Q: The target is the Cupin 2 conserved barrel domain protein from Thermovirga: MKKGNFYLMPEGEKGQEIIEKLLENQAMWIERITSFGSKTPEGVWYDQDTDEWVLLVKGRAQLEFEDGFLLDLNEGDWVFIPAGERHRVTYTSFDPSCLWLAIHMKKPGERP

The starting nanobody, numbered sequentially along its chain, is: EVQLVESGGGLVQAGGSLRLSCVASGISLNGYISAWYRQPPGNERDWVATIQDEKPDYADSVKGRFTVSRDNAKNTLYLQMNSLEPEDTATYYCWDQSVFIWGQGTLVTVSS

A model of the two together, with the target as the first chain:
């Protein structure tokens, strides 16, 4: 049995982000992400092989997709990002810091 | 202690080649996005190349001349720079997603 408290966030400096893998098996992994006013550096795009479901538990954020679409996220919002859909984070709040729950879903028959 | 340390910079004549290294300690680069940036004298930091899951991406100004790669066994990110031009003169920095940190940089000077 494993137990934790999602709201017991790590400490971080302004501009940082901390990624913690909470659970992983052959089908998926779950991350807690804490963003301290960070944003994806220019030129970097997330382009992952997994489907991602992400919930913004605390704070405010903005995502950018490759076609220039900007998606504002408030506390409680979630988004599903299919594998290969390029995206980046253009804004995260610092006061309060952002708390994210991310679930990455592996395709059947792919590596664990 | 988590660190990124760049090396391999130096003085080279136009048309020459250099290979930059970025050694990570305290974290693993495997499974995360790594990137190279450069800051020309008196200018802003520009994106050069990204690698995620063995998939490289390049700024247009360096495509065909630069190659990014990563050796997970050595926990090292590389940038092979060929056909160097004076406009490539800059301090080169590596960046990694896992801890949102930058290295100290390594200077590349390309003389005409």
């Amino acid at each position: 049995m494993k137990k934790g408290n999602f709201y017991l966030m790590p400490e971080g400096e302004k501009g940082q982000e901390i990624i913690e893998k909470l659970l992983e098996n052959q089908a998926m992994w779950i991350e807690r992400i804490t963003s301290f006013g960070s944003k994806t550096p220019e030129g970097v795009w997330y382009d992952q092989d997994t489907d991602e479901w992400v919930l913004l538990v605390k704070g405010r954020a903005q995502l950018e997709f490759e076609d220039g679409f900007l998606l504002d996220l408030n506390e409680g919002d979630w988004v599903f990002i299919p594998a290969g859909e390029r995206h980046r984070v253009t804004y995260t709040s610092f006061d309060p810091s952002c708390l994210w729950l991310a679930i990455h879903m592996k395709k059947p028959g792919e590596r664990p | 202690e988590v660190q990124l340390v760049e090396s391999g910079g130096g003085l080279v004549q136009a048309g020459g080649s250099l290979r930059l290294s970025c050694v990570a300690s305290g974290i693993s680069l495997n499974g995360y996005i790594s990137a190279w940036y450069r800051q020309p004298p008196g200018n802003e930091r520009d994106w050069v190349a990204t690698i995620q899951d063995e998939k490289p991406d390049y700024a247009d100004s360096v495509k065909g001349r630069f190659t990014v790669s990563r050796d997970n066994a050595k926990n090292t990110l590389y940038l092979q720079m060929n056909s160097l031009e004076p406009e490539d003169t800059a301090t080169y920095y590596c960046w990694d997603q896992s801890v949102f940190i930058w290295g100290q940089g390594t200077l590349v000077t390309v003389s005409s």

A: All structures and binding effects discussed here are computed predictions, not measurements.

Q: I only have budget for variants that improve binding. Does Q to R at position 52 with W to I at position 95 qualify?

A: It doesn't; predicted binding drops sharply. In the parent sequence, Q52 in CDR2 lies against target D47 and hydrogen-bonds to its backbone, while W95 in CDR3 covers target P41 and V44. The variant has no reliable modelled pose. Losing either a neat polar fit or a broad aromatic surface could be responsible.

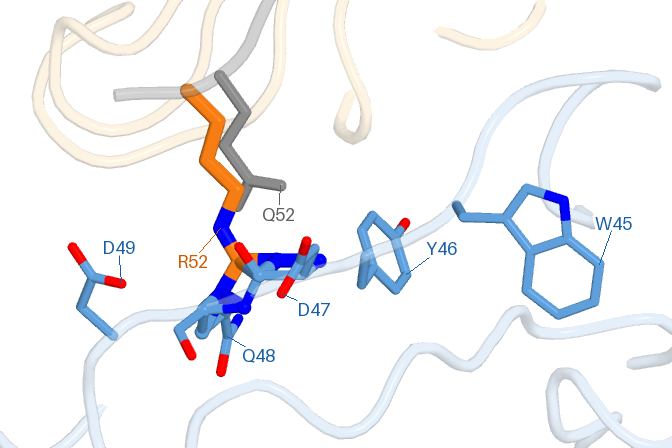
Q to R at position 52 near target Y46, D47 and D49, with the old side chain gray, the new one orange and target residues blue. Dashes in these pictures mark polar contacts in a single prediction; the description keeps to bonds found in a majority of the models.

Q: Does Q to I at position 97 favour or disfavour binding?

A: It strongly disfavours predicted binding. Q97 in CDR3 rests against target I19 and Y46, but with isoleucine no dependable pose emerges. Although those neighbours offer hydrophobic surface, the site may need glutamine's reach or polar tip.

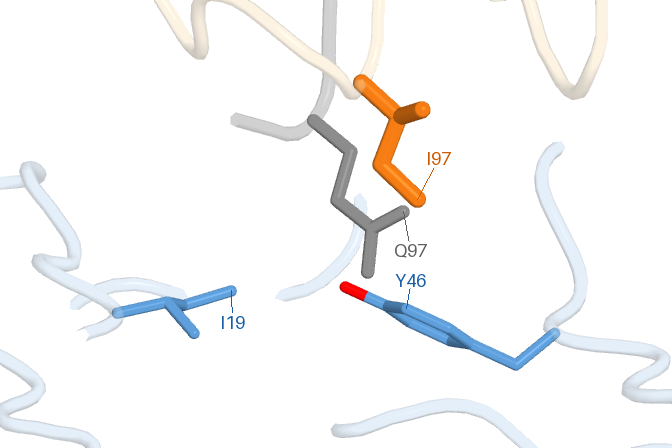
Q to I at position 97, with target I19 and Y46.

Q: Should T to D at position 50 with D to N at position 53 go into the affinity-maturation round?

A: Yes; the pair is predicted to boost binding and becomes the parent sequence. In CDR2, D53 sits close to target D49, a like charge, whereas neutral N53 settles against it. Position 50 only grazes target G43 and V44 either way. Binder Q52 gains a hydrogen bond to the target W45 backbone, and binder K55 loses its bond to the target D47 backbone. Relief of repulsion is a plausible explanation, though neither substitution is isolated.

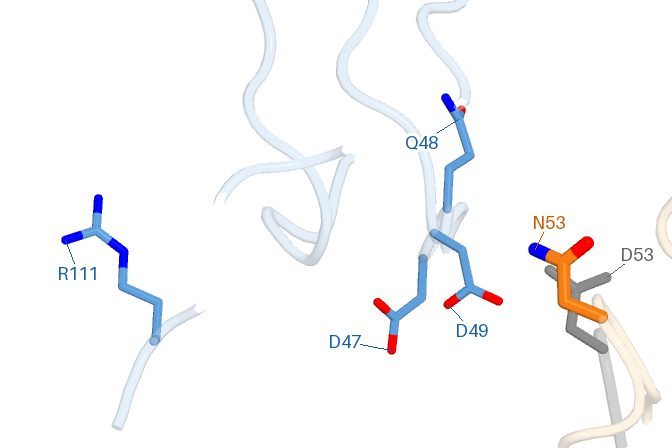
D to N at position 53, with target D47, Q48 and D49.

Q: Is the interaction likely to be reinforced by A to Y at position 35?

A: No, it is likely to be badly undermined. A35 in CDR1 just brushes target V44, and the tyrosine variant cannot be placed with confidence. There is probably too little room for a ring.

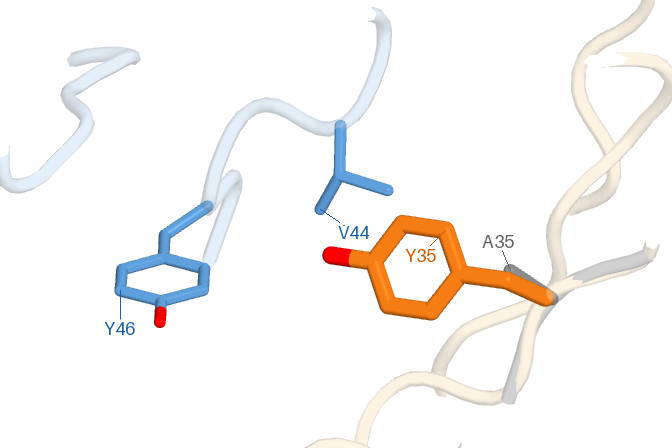
A to Y at position 35, laid onto the parent sequence's pose, with target V44 and Y46.

Q: If we introduce Y to W at position 32 and N to T at position 53, should we expect improvement?

A: No, expect a decline. Y32 in CDR1 lightly touches target I19 and E31, and tryptophan sits more firmly on I19. However, T53 has no lasting contact, where N53 meets target D49. That loss may outweigh the added packing, or the larger ring may itself be a poor fit.

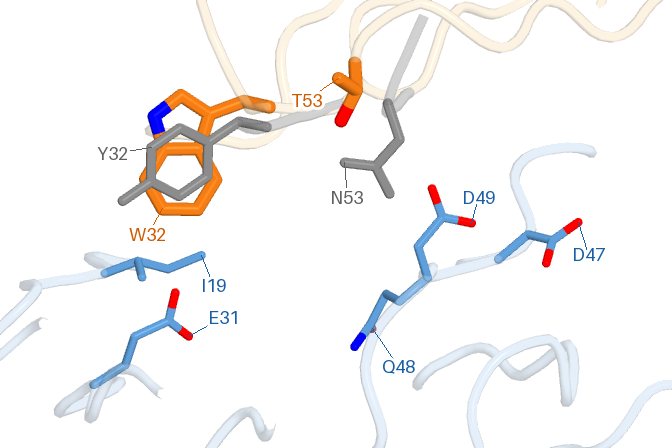
Y to W at position 32 and N to T at position 53, with target I19, E31 and D49.

Q: Does K to R at position 55 with F to Y at position 100 earn a place in the budget?

A: It doesn't; modelled binding goes down. K55 in CDR2 only skims target D47, while arginine bonds to its backbone and forms salt bridges with target D47 and D49. In CDR3, Y100 keeps phenylalanine's contacts with target Q16, E17, S38 and K39 and adds a hydrogen bond to target Y46. These gains don't explain the decline.

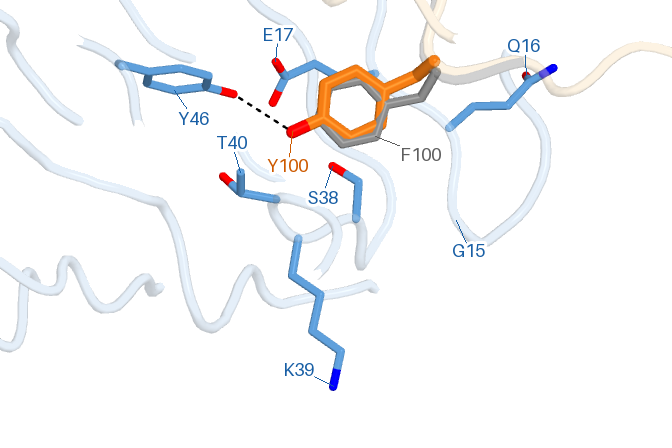
F to Y at position 100, with target Q16, E17, S38, K39 and Y46.

Q: Comment on whether D to I at position 50 favours binding.

A: It disfavours binding in the prediction. Isoleucine presses on target V44, which aspartate scarcely reaches, but binder N53 loses target D49 and binder F100 loses target K39. A snugger local contact may shift the nanobody at the expense of others.

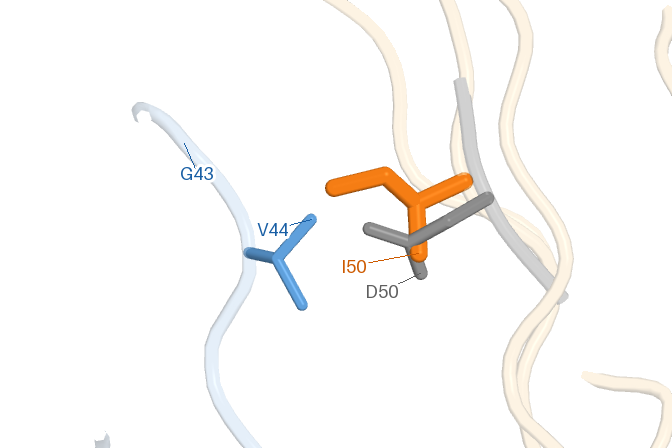
D to I at position 50, with target G43 and V44.

Q: Should I to L at position 33 with E to K at position 54 go forward for maturation?

A: Yes; predicted binding rises, making this the parent sequence. L33 in CDR1 packs against target V44 and Y46, as isoleucine does. Position 54 in CDR2 has no stable contact with either side chain. Binder Q52 loses its bond to the target W45 backbone, and binder W95 loses target V44, so the contacts don't account for the gain. Leucine's shape might fit better, or lysine might suit the acidic target surface facing CDR2.

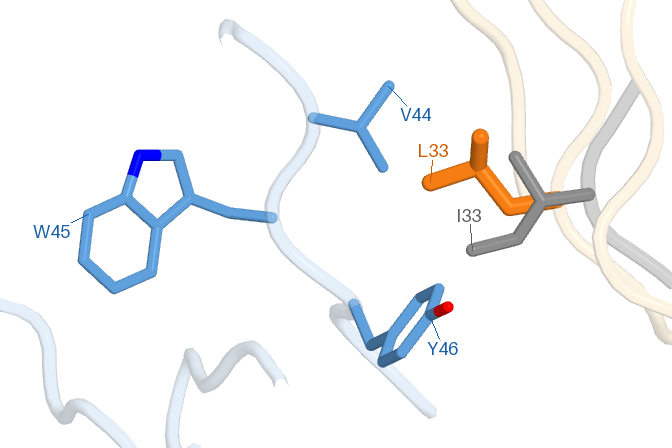
I to L at position 33, with target V44, W45 and Y46.

Q: Is S to D at position 98 likely to reinforce the interaction?

A: No, it likely undermines it. Both side chains at this CDR3 position graze target E17 and I19, so aspartate brings a negative charge near an acid and a hydrophobic residue, a probable mismatch. Binder Y32 also moves from target I19 to W29, and binder N53 leaves target D49, although binder Q52 gains contacts with target W45 and Y46.

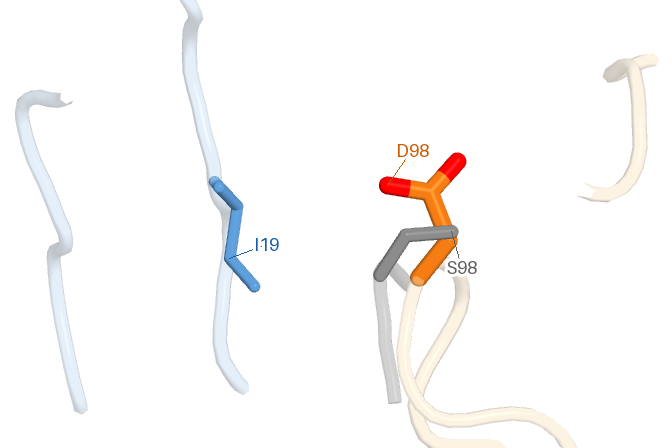
S to D at position 98, with target I19.

Q: Should we expect improvement from N to E at position 30 with S to A at position 98?

A: Yes, improvement is expected, and the parent sequence takes both substitutions. Position 30 in CDR1 makes no persistent contact before or after. A98 still brushes target I19 but no longer target E17. A small nonpolar group may suit that spot, though an indirect effect of E30 is also possible.

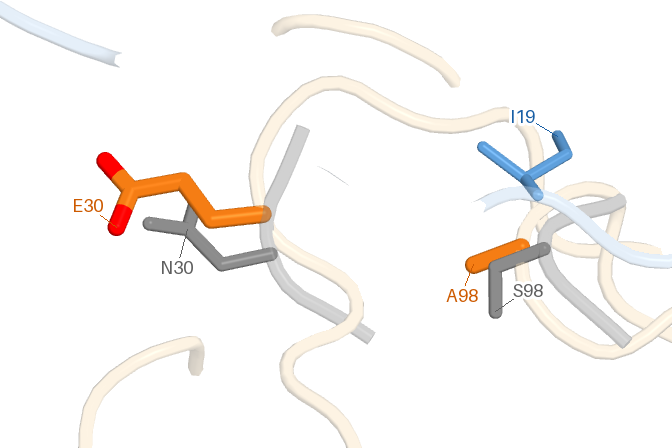
S to A at position 98 and N to E at position 30, with target I19.

Q: Does I to Y at position 27 with F to V at position 100 qualify for the budget?

A: It doesn't; computed binding falls steeply. I27 in CDR1 has a faint contact with target I19 that tyrosine gives up. F100 spans target E17, S38 and K39, whereas valine meets only target Q16 and E17. Binder Y37 loses its packing against target E42, while binder W95 regains target V44. Losing the ring at 100 plausibly hurts, but Y27 may share the blame.

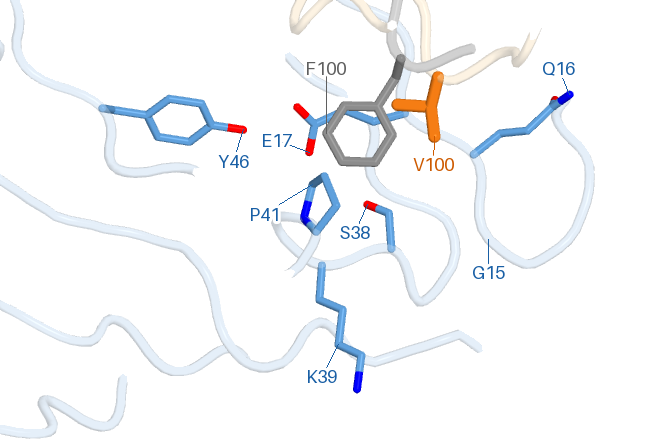
F to V at position 100, with target Q16, E17, S38 and K39.

Q: Do Q to Y at position 97 and F to Y at position 100 together favour or disfavour binding?

A: They heavily disfavour predicted binding. Q97 lies against target Y46, and F100 against target E17, S38 and K39, but the variant yields no trustworthy pose. Since Y100 still gives a pose when paired with R55, suspicion falls on position 97, where isoleucine is also poorly tolerated.

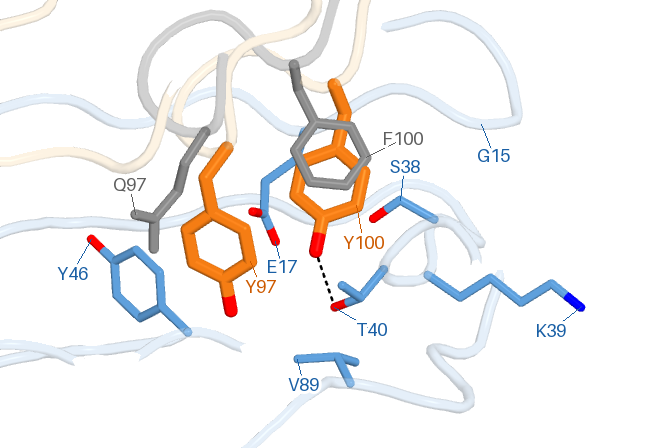
F to Y at position 100 and Q to Y at position 97, with target E17, S38, K39 and Y46.

Q: Should A to W at position 98 go into the maturation round?

A: No; it seems to undermine modelled binding severely. Tryptophan lies across target I19 and K21, where alanine only skims I19, and binder F100 loses target K39. The bulk may push CDR3 out of position.

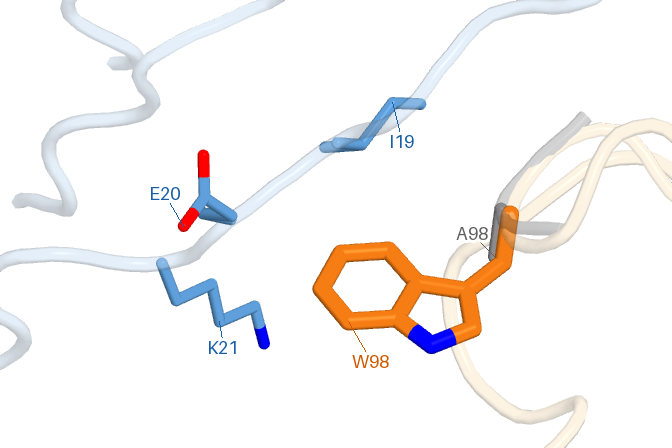
A to W at position 98, with target I19, E20 and K21.

Q: Is the interaction likely to be reinforced by D to Y at position 50 with D to S at position 57?

A: No, likely weakened. Unlike the lightly touching aspartate, Y50 packs against target V44 and hydrogen-bonds to target R86. But D57 in CDR2 forms a salt bridge with that arginine, which serine hardly reaches. Binder Y37 also loses packing on target E42, and binder W95 on target Y46. The missing charge pair and the added bulk could both contribute.

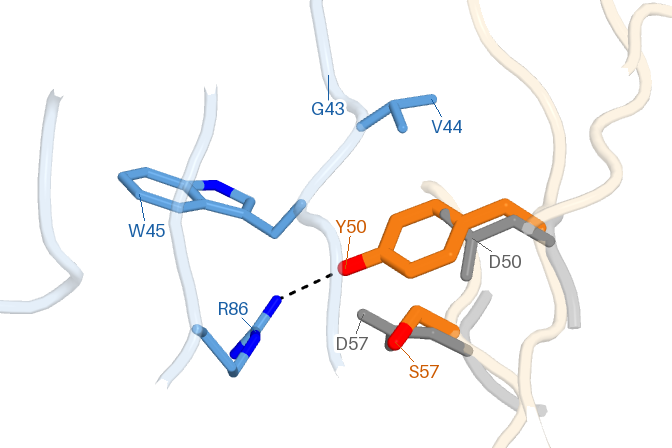
D to Y at position 50 and D to S at position 57, with target V44 and R86.

Q: If we introduce V to A at position 99, should we expect the binder to improve?

A: Yes, expect improvement; this becomes the parent sequence. Both side chains at this CDR3 position only just touch target E17, while neighbouring binder F100 trades target K39 for Q16. A smaller residue may let the loop settle better, though the contacts offer little evidence.

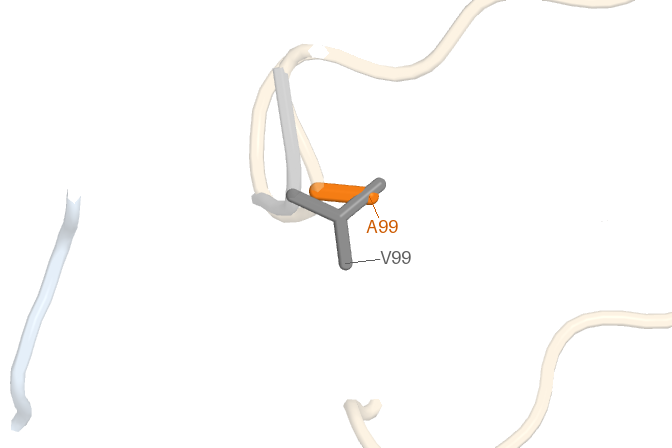
V to A at position 99, with no target residue close enough to be drawn.

Q: Is K to A at position 55 with F to Y at position 100 worth the budget?

A: It isn't; predicted binding goes far down. Here K55 holds target D47 through packing, a salt bridge and a backbone hydrogen bond, all lost with alanine. Y100 retains target Q16, E17 and S38 and adds a bond to the target K39 backbone. Binder Q52 gains a bond to target W45 but loses target Q48, and binder W95 loses target Y46. Removing the lysine is a plausible cause, but every variant containing Y100 also declines.

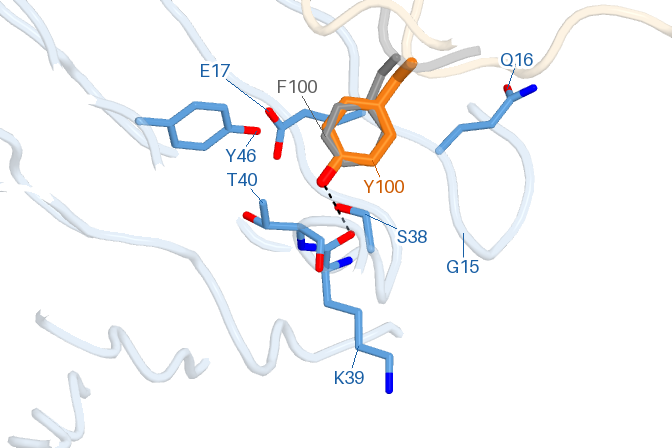
F to Y at position 100, with target Q16, E17, S38 and K39.

Q: Which design is best overall?

A: The one carrying E30, L33, D50, N53, K54, A98 and A99, which has a confidently modelled interface and is predicted to bind far better than the start: EVQLVESGGGLVQAGGSLRLSCVASGISLEGYLSAWYRQPPGNERDWVADIQNKKPDYADSVKGRFTVSRDNAKNTLYLQMNSLEPEDTATYYCWDQAAFIWGQGTLVTVSS

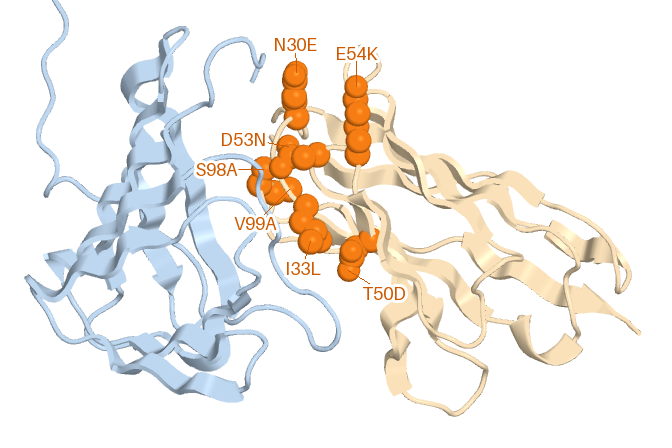
The final complex, with the target pale blue, the binder pale orange and side chains that differ from the start as orange spheres.

Q: What does this target want from a binder?

A: The predictions favour hydrophobic and aromatic cover for target P41 to Y46, supplied by binder L33, W95 and framework residues Y37, W47 and W102, with Y37 also bonding to the target E42 backbone. Glutamine is preferred at binder position 97, against target Y46. Binder F100 covers target Q16, E17 and S38, while binder Y32 meets target I19 and K21 and hydrogen-bonds to target E31.

In CDR2, they favour complementary polar groups: binder Q52 and K55 for target D47, neutral N53 for target D49, and acidic D57 for target R86.

They also favour keeping binder positions 35, 98 and 99 small, and avoiding large hydrophobic residues at 50, negative charge at 53 or 98, and replacements for Q97 or F100. The preferences at 53 and 100 rest on paired substitutions and are less certain. Added contacts alone are a poor guide, since several variants gain them while predicted binding falls.